The target is a DUF5340 domain-containing protein from Acaryochloridaceae: MGIVPLPSHVHYKVLLQILERQTLPSLNPMSGEYAQAQQVVVSLRKALAHQKNLEDQCHRLERRVEHRWFLNDAPTPEQPN

The starting binder is a 119-residue nanobody, numbered sequentially rather than by an antibody scheme: QVQLVESGGGLVQAGGSLRLSCAASGYTDSIYYMGWYRQAPGKERELVAGIDLRLILTYYADSVKGRFTISRDNAKNTVYLQMNSLKPEDTAVYYCAADDYDIFSLDYWGQGTQVTVSS

Predicted structure:
């Protein structure tokens, strides 16, 4: 059984912070665009929760998870968990 | 560091209500997101509700929308989950979680509080 590579949690956090701190404040709160951007935030939070569940499943199966920053085989440096 | 303490869980009949609290303490000035998650026996942990503390943006899982309300009390660094019209499928351990602005920080999690909804 090999390593399970997954995106870094940091990648999710960067996307969420851009949306929450830059995208949403740039939009009219009464607009459809604002509502749609809120749904992107919700979707990313849900996706991260699913990835954490997958990581828990991997740990129960004694499979090693590696968080990747790049699209290569090298392990990523320091990542928050 | 940040510590999260949940309270308010318990046993309740279907159709009943409970209010969960999550009190944050420590270096809380950088916390920008708090959320509630739950995990039922044999199931995966799932997001229930979340709140962005700067934009006052709330969101809910479809399964709880209209029944649960997340809110905050800035004076006490506390987030609440009001749970109404409870169903047996809401039975789970409920966890509070928080993120801060430091994208390299670890997630902060509470110890969990048991909610049991009897039919």
């Amino acid at each position: 059984m090999g390593i399970v590579p997954l995106p870094s949690h940091v990648h999710y956090k960067v996307l969420l912070q851009i949306l929450e701190r830059q995208t949403l404040p740039s939009l009219n709160p009464m607009s459809g665009e604002y509502a749609q951007a809120q749904q992107v935030v919700v979707s990313l939070r849900k996706a991260l929760a699913h990835q954490k569940n997958l990581e828990d499943q991997c740990h129960r199966l004694e499979r090693r998870v590696e968080h990747r920053w790049f699209l290569n085989d090298a392990p990523t440096p320091e990542q928050p968990n | 560091q940040v510590q999260l303490v949940e309270s308010g869980g318990g046993l309740v009949q279907a159709g009943g209500s409970l209010r969960l609290s999550c009190a944050a303490s420590g270096y809380t000035d950088s916390i920008y997101y708090m959320g509630w998650y739950r995990q039922a026996p044999g199931k995966e942990r799932e997001l229930v509700a979340g709140i962005d503390l700067r934009l006052i943006l709330t969101y809910y899982a479809d399964s709880v929308k209209g029944r649960f309300t997340i809110s905050r009390d800035n004076a006490k660094n506390t987030v609440y989950l009001q749970m109404n019209s409870l169903k047996p499928e809401d039975t789970a351990v409920y966890y509070c979680a928080a993120d801060d602005y430091d994208i390299f920080s670890l997630d902060y999690w509470g110890q969990g509080t048991q909610v049991t909804v009897s039919s």

The site is mostly helical. One stretch of the target presents Val10, Lys13, Val14, Gln17, Glu20 and Arg21, another runs from Gln38 to Arg60 and includes Val42, Arg45 and Lys52, and a loop supplies Trp69. The binder approaches with all three CDRs and part of its framework. Every structure and binding outcome here is a computed prediction, with no measurement behind it.

## Variant 1: Leu106→Glu

With the starting design as the baseline, Leu106→Glu leaves predicted affinity about the same. Leu106, in CDR3, has no steady target contact, and the glutamate only grazes target Lys13, apparently too loosely for the opposite charges to help. The starting design remains the current lead.

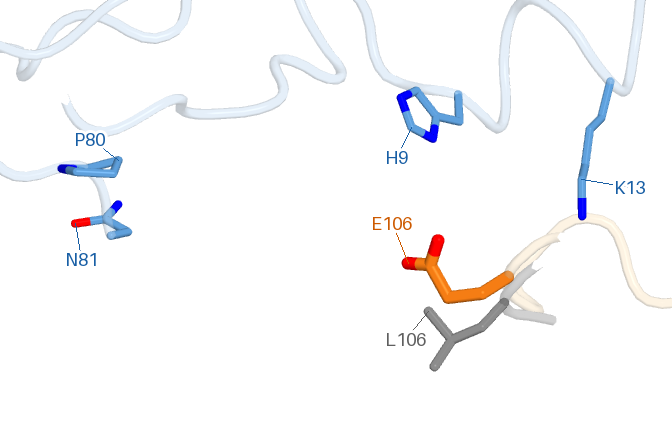
Leu106→Glu near target His9, Lys13, Pro80 and Asn81, with the old side chain gray, the new one orange and target residues blue. In every panel, a dashed line is a polar contact in that particular model; only those that persist from model to model count as bonds in the text.

## Variant 2: Asp29→Ser + Asp52→Ser + Asp99→Glu

Should the binder carry Asp29→Ser + Asp52→Ser + Asp99→Glu, its affinity is expected to rise. In CDR2, Asp52 sits close to the like-charged target Glu20, whereas serine hydrogen-bonds to it. In CDR3, Glu99 keeps the salt bridge that aspartate makes with target Arg45, and CDR1 position 29 has no steady contact either way. Trading repulsion for a hydrogen bond is a plausible source of the gain, though this variant cannot separate the mutations. All three carry forward as the current lead.

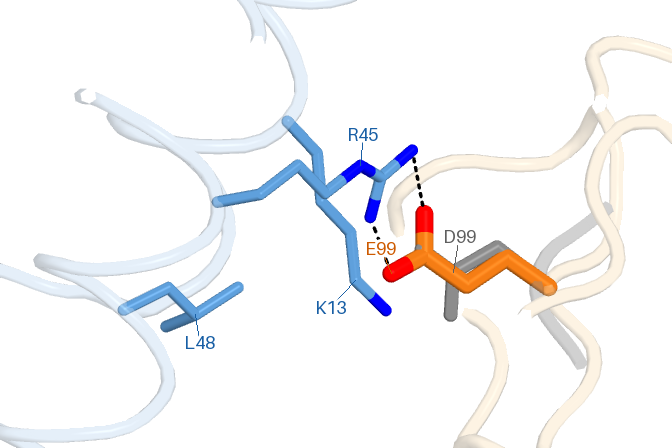
Asp99→Glu with target Lys13, Arg45 and Leu48.

## Variant 3: Tyr33→Glu

The Tyr33→Glu variant shows improved binding in the model. Both side chains at this CDR1 position pack against target Arg45. No salt bridge appears, but a negative charge may suit the arginine's surroundings better than an aromatic ring does. Binder Leu47 also shifts from target Arg45 to Ala49, and binder Leu57 reaches target Val42. Glu33 joins the current lead.

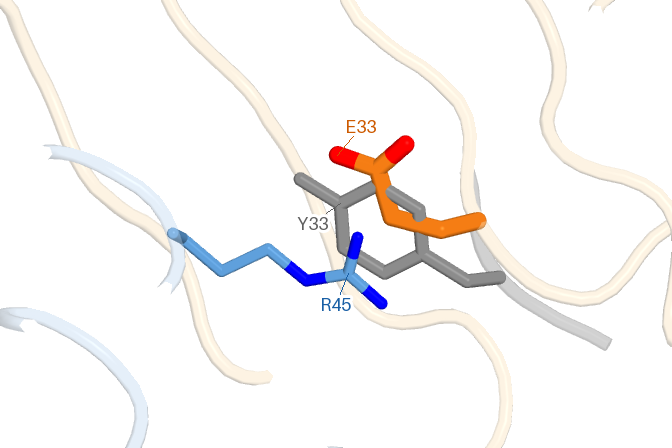
Tyr33→Glu beside target Arg45.

## Variant 4: Leu55→Thr + Tyr101→His

Leu55→Thr + Tyr101→His yields a binder predicted to grip the target more firmly than the current lead. In CDR2, Leu55 packs against target Glu20 and Leu24. Threonine gives up Leu24 but adds a hydrogen bond to Glu20, its hydroxyl offering the carboxylate a partner that leucine cannot. In CDR3, His101 retains the backbone hydrogen bond to target Gln17 while losing tyrosine's packing and hydrogen bond with target Arg21. Either mutation could contribute, and both enter the current lead.

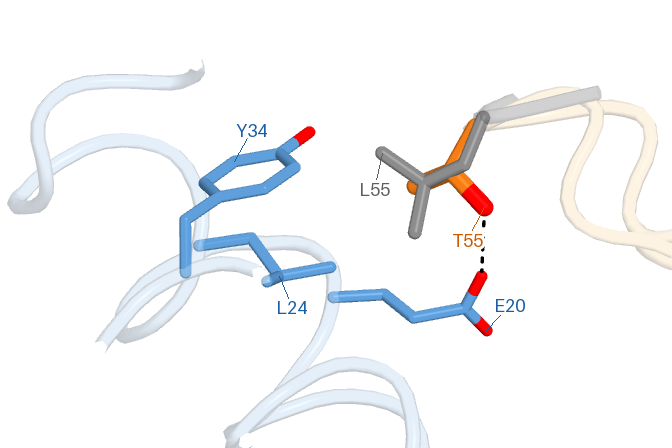
Leu55→Thr with target Glu20, Leu24 and Tyr34.

## Variant 5: Arg54→Gly + Ile103→Val + Phe104→Leu

With Arg54→Gly + Ile103→Val + Phe104→Leu, predicted binding is greatly diminished. In CDR3, Ile103 lies against target Val10, Lys13, Val14 and Gln17, but the shorter valine holds none of them. Leu104 takes over part of that surface and abandons target Trp69, which phenylalanine reaches. In CDR2, Gly54 removes both the like-charge pairing and the packing with target Arg21. Poorer coverage of the nonpolar patch may explain the loss, and the current lead stands.

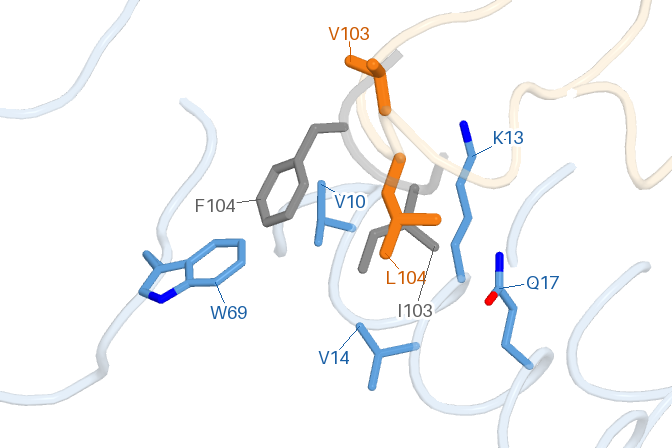
Ile103→Val and Phe104→Leu with target Val10, Lys13, Val14, Gln17 and Trp69.

## Variant 6: Arg54→Lys + Phe104→Leu

Per the model, Arg54→Lys + Phe104→Leu probably lowers affinity sharply. Lys54 loses arginine's contact with target Arg21. Leu104 again leaves target Trp69 for Val10, Lys13 and Val14, and binder Ile103, though unchanged, loses those same residues. Leucine thus seems to displace its neighbour instead of adding coverage. Neither mutation is kept.

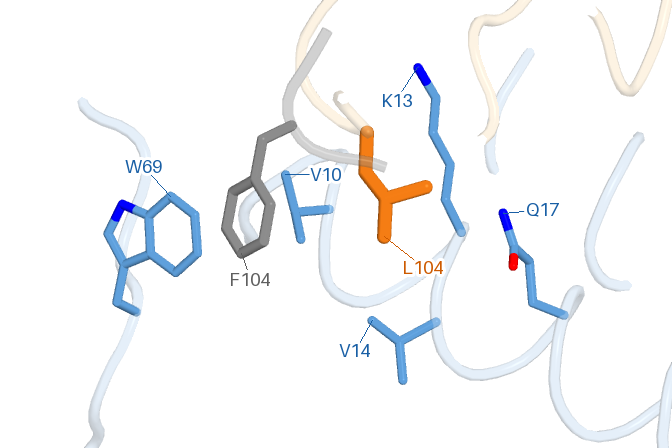
Phe104→Leu with target Val10, Lys13, Val14, Gln17 and Trp69.

## Variant 7: Glu33→Tyr + Arg54→Gly + His101→Trp

Against the current lead, Glu33→Tyr + Arg54→Gly + His101→Trp cuts predicted affinity by a wide margin. Tyr33 still packs on target Arg45 but reverses an earlier gain. Gly54 leaves target Arg21, which the bulky Trp101 now touches. Binder Tyr32 and Thr55 both lose their hydrogen bonds to target Glu20, a loss the new aromatic packing apparently cannot offset. The current lead is retained.

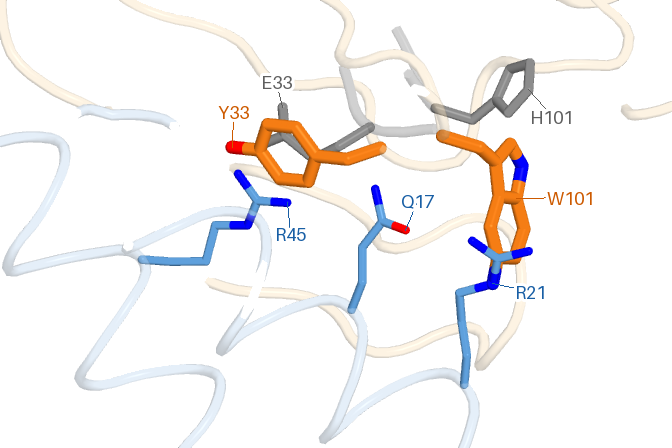
His101→Trp and Glu33→Tyr with target Gln17, Arg21 and Arg45.

## Variant 8: Ile103→Val + Phe104→Leu

If the binder carries Ile103→Val + Phe104→Leu, its affinity is expected to fall steeply. As in variant 5, Val103 has no steady contact and Leu104 moves from target Trp69 onto Lys13 and Val14 while keeping Val10. Binder Arg54 is intact here, so shrinking this CDR3 pair is enough for a large loss. The pair is discarded.

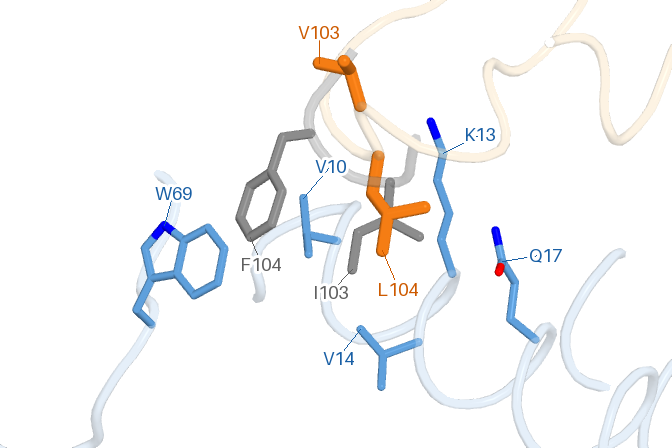
Ile103→Val and Phe104→Leu beside target Val10, Lys13, Val14, Gln17 and Trp69.

## Variant 9: Glu33→Tyr + Ser52→Asp + Glu99→Asp

The Glu33→Tyr + Ser52→Asp + Glu99→Asp variant shows far weaker predicted binding. The model cannot place it reliably, so its contacts are unknown. In the current lead, Glu33 and Glu99 engage target Arg45, and Ser52 bonds to target Glu20. Reverting them may weaken both regions, although the starting design does dock with these same residues. The reversions are rejected.

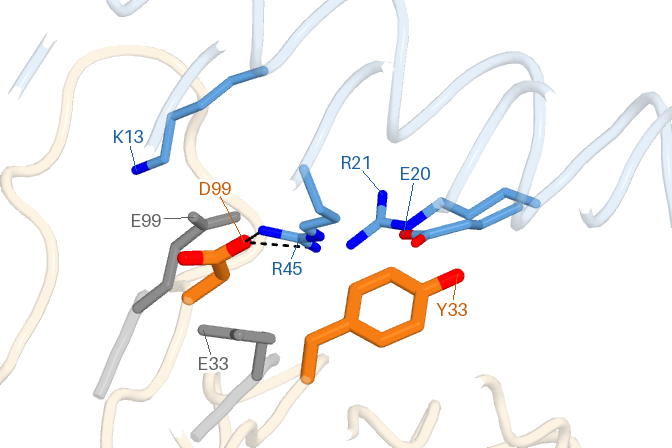
Glu99→Asp and Glu33→Tyr with target Lys13, Glu20, Arg21 and Arg45.

## Variant 10: Tyr59→Thr + His101→Tyr + Ile103→Leu

Tyr59→Thr + His101→Tyr + Ile103→Leu gives a binder modelled to hold the target much less firmly. In CDR2, Tyr59 packs against target Val42 and Arg45, whereas threonine hydrogen-bonds to Arg45 and touches Lys46. Tyr101 adds packing on target Gln17 and Arg21, Leu103 loses Gln17, and binder Thr55 detaches from target Glu20. The lost contacts may outweigh the new ones, even with a fresh salt bridge from binder Glu33 to target Arg45. The current lead is unchanged.

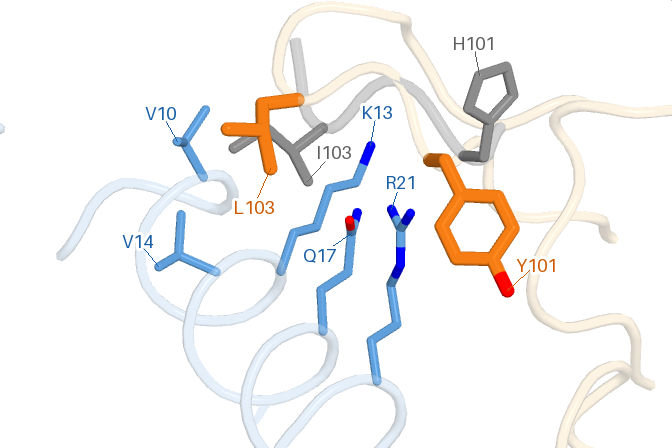
Ile103→Leu and His101→Tyr with target Val10, Lys13, Val14, Gln17 and Arg21.

## Variant 11: Glu33→Asn + Arg54→Trp + Tyr59→Lys

For Glu33→Asn + Arg54→Trp + Tyr59→Lys, computed binding is severely reduced. No dependable binding arrangement emerges. Asn33 removes a negative charge near target Arg45 and Lys59 adds a positive one, which could disfavor docking, while Trp54 brings bulk to the position facing target Arg21. None is carried forward.

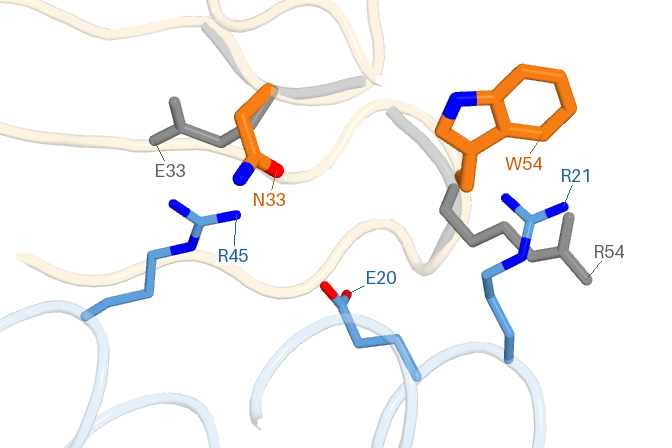
Arg54→Trp and Glu33→Asn laid onto the current lead's pose, with target Glu20, Arg21 and Arg45.

## Variant 12: Glu33→Lys + Ile103→Glu + Phe104→Leu

According to the model, Glu33→Lys + Ile103→Glu + Phe104→Leu probably lowers affinity drastically. The binder's placement is again uncertain. On the current lead's geometry, Lys33 would face the like-charged target Arg45, Glu103 would put a charge against target Val10 and Val14, and the ring that meets target Trp69 would be gone. Any of these could contribute, and the current lead stays.

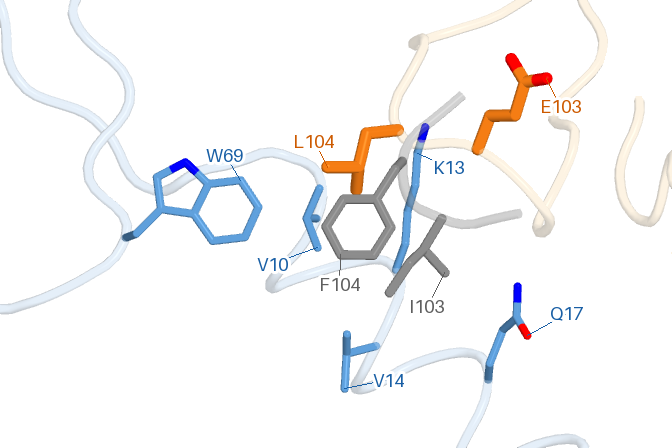
Ile103→Glu and Phe104→Leu laid onto the current lead's pose, with target Val10, Lys13, Val14, Gln17 and Trp69.

## Variant 13: Thr55→Asp

Relative to the current lead, Thr55→Asp strongly lowers predicted affinity. Threonine packs against and hydrogen-bonds to target Glu20, but aspartate makes only glancing contact, and binder Ser52 loses its bond to Glu20 as well. Repulsion between the carboxylates is the likely cause. Thr55 is retained.

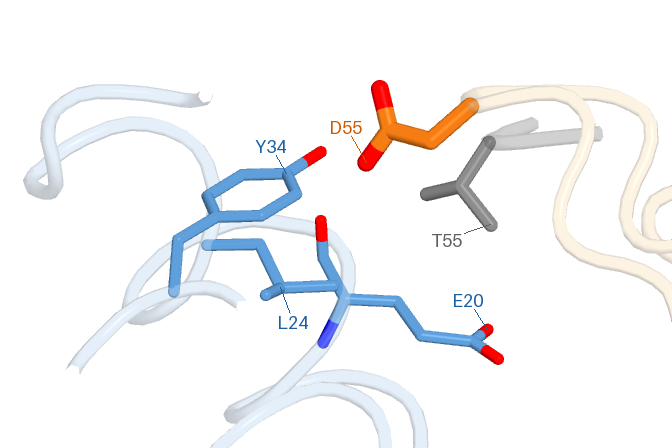
Thr55→Asp with target Glu20, Leu24 and Tyr34.

## Variant 14: Ser52→Asn + Arg54→Glu + Ile103→Phe

Should the binder take Ser52→Asn + Arg54→Glu + Ile103→Phe, its affinity is predicted to drop markedly. Asn52 keeps the hydrogen bond to target Glu20, Glu54 turns a like-charge pairing into a salt bridge with target Arg21, and Phe103 touches the same residues as isoleucine. These contacts do not explain the result, though binder Thr55 losing its hold on target Glu20 may matter. The variant is set aside.

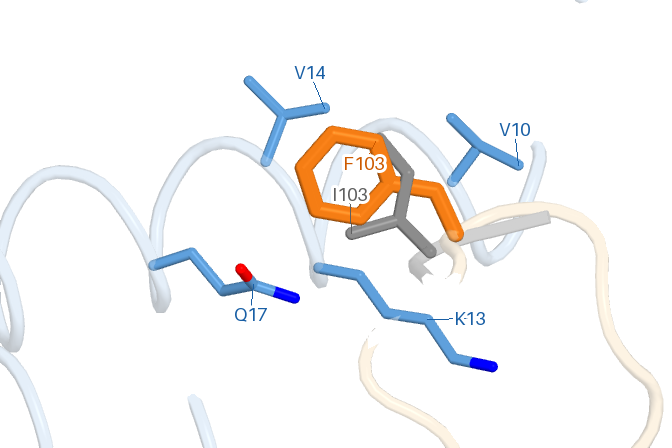
Ile103→Phe with target Val10, Lys13, Val14 and Gln17.

## Variant 15: Asp107→Leu

The Asp107→Leu variant shows greatly reduced binding in the prediction. Asp107, in CDR3, forms salt bridges with target Lys13 and Lys52, which leucine cannot replace, and the model no longer settles on a trustworthy pose. This single change suggests that the acid anchors the loop between the lysines. Asp107 stays.

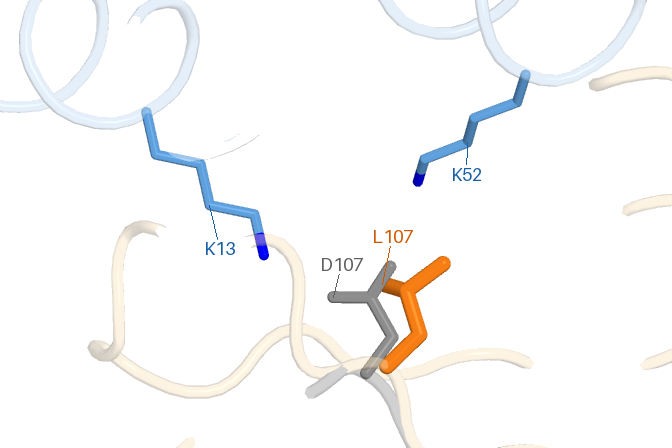
Asp107→Leu laid onto the current lead's pose, with target Lys13 and Lys52.

## Variant 16: His101→Tyr

His101→Tyr yields a binder expected to grip less firmly than the current lead. Both residues make the backbone hydrogen bond to target Gln17, and binder Tyr32 gains packing on target Arg21, so the contacts offer no clear reason. The result does suggest that histidine contributes to the gain in variant 4, and His101 is kept.

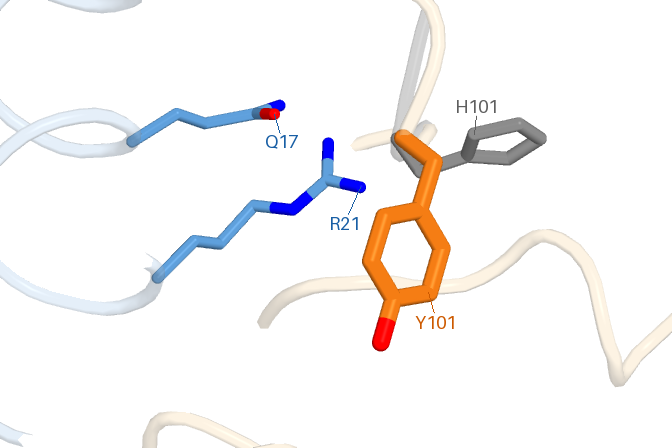
His101→Tyr with target Gln17 and Arg21.

## Variant 17: Ser52→Asp

With Ser52→Asp, predicted binding is diminished. Aspartate gains a salt bridge to target Arg45 but replaces serine's hydrogen bond to target Glu20 with a like-charge contact. Binder Tyr32 and Thr55 lose their bonds to Glu20 too. Disrupting this network appears to cost more than the salt bridge returns, and Ser52 is kept.

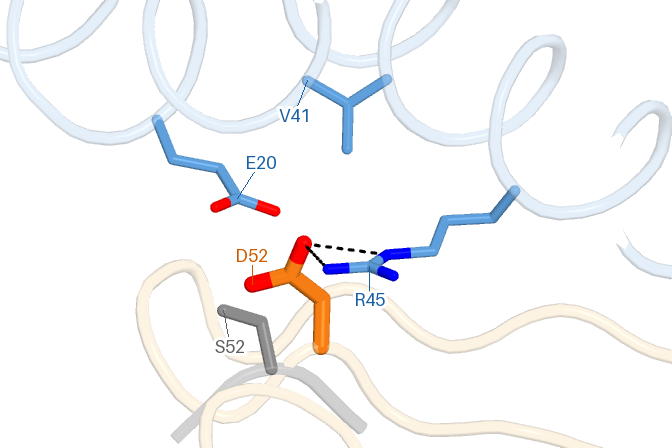
Ser52→Asp with target Glu20, Val41 and Arg45.

## Final design and target preferences

The best design overall is variant 4, which carries Asp29→Ser + Tyr33→Glu + Asp52→Ser + Leu55→Thr + Asp99→Glu + Tyr101→His. It is predicted to bind far better than the start, through a confidently modelled interface.

Final sequence: QVQLVESGGGLVQAGGSLRLSCAASGYTSSIYEMGWYRQAPGKERELVAGISLRTILTYYADSVKGRFTISRDNAKNTVYLQMNSLKPEDTAVYYCAAEDHDIFSLDYWGQGTQVTVSS

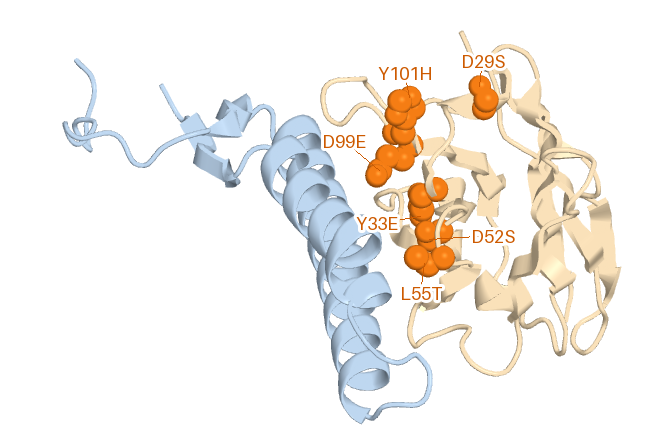
The final complex, with the target pale blue, the binder pale orange and side chains that differ from the start as orange spheres.

Around target Glu20, the predictions favor neutral hydrogen-bond donors: binder Tyr32, Ser52 and Thr55. Near the target's basic residues they favor acids, with binder Glu33 and Glu99 at Arg45 and binder Asp107 between Lys13 and Lys52. The patch of target Val10, Val14 and Trp69 is best served by binder Ile103 and Phe104, although neither is mutated alone. At binder position 101, histidine is preferred to tyrosine.

Binder Leu57 and Tyr59 cover target Val42 and its neighbours. In the framework, binder Glu44, Arg45 and Asp62 form salt bridges with target Arg60, Asp56 and Lys46, respectively, but their importance is untested.

The predictions disfavor aspartate at binder position 52 or 55, a hydrophobic replacement for Asp107, and shrinking the 103–104 pair. Variants that put lysine near target Arg45 or replace binder Arg54 also fare poorly, though always alongside other mutations. Variants that gain a salt bridge while losing hydrogen bonds to target Glu20 are consistently predicted to bind more weakly.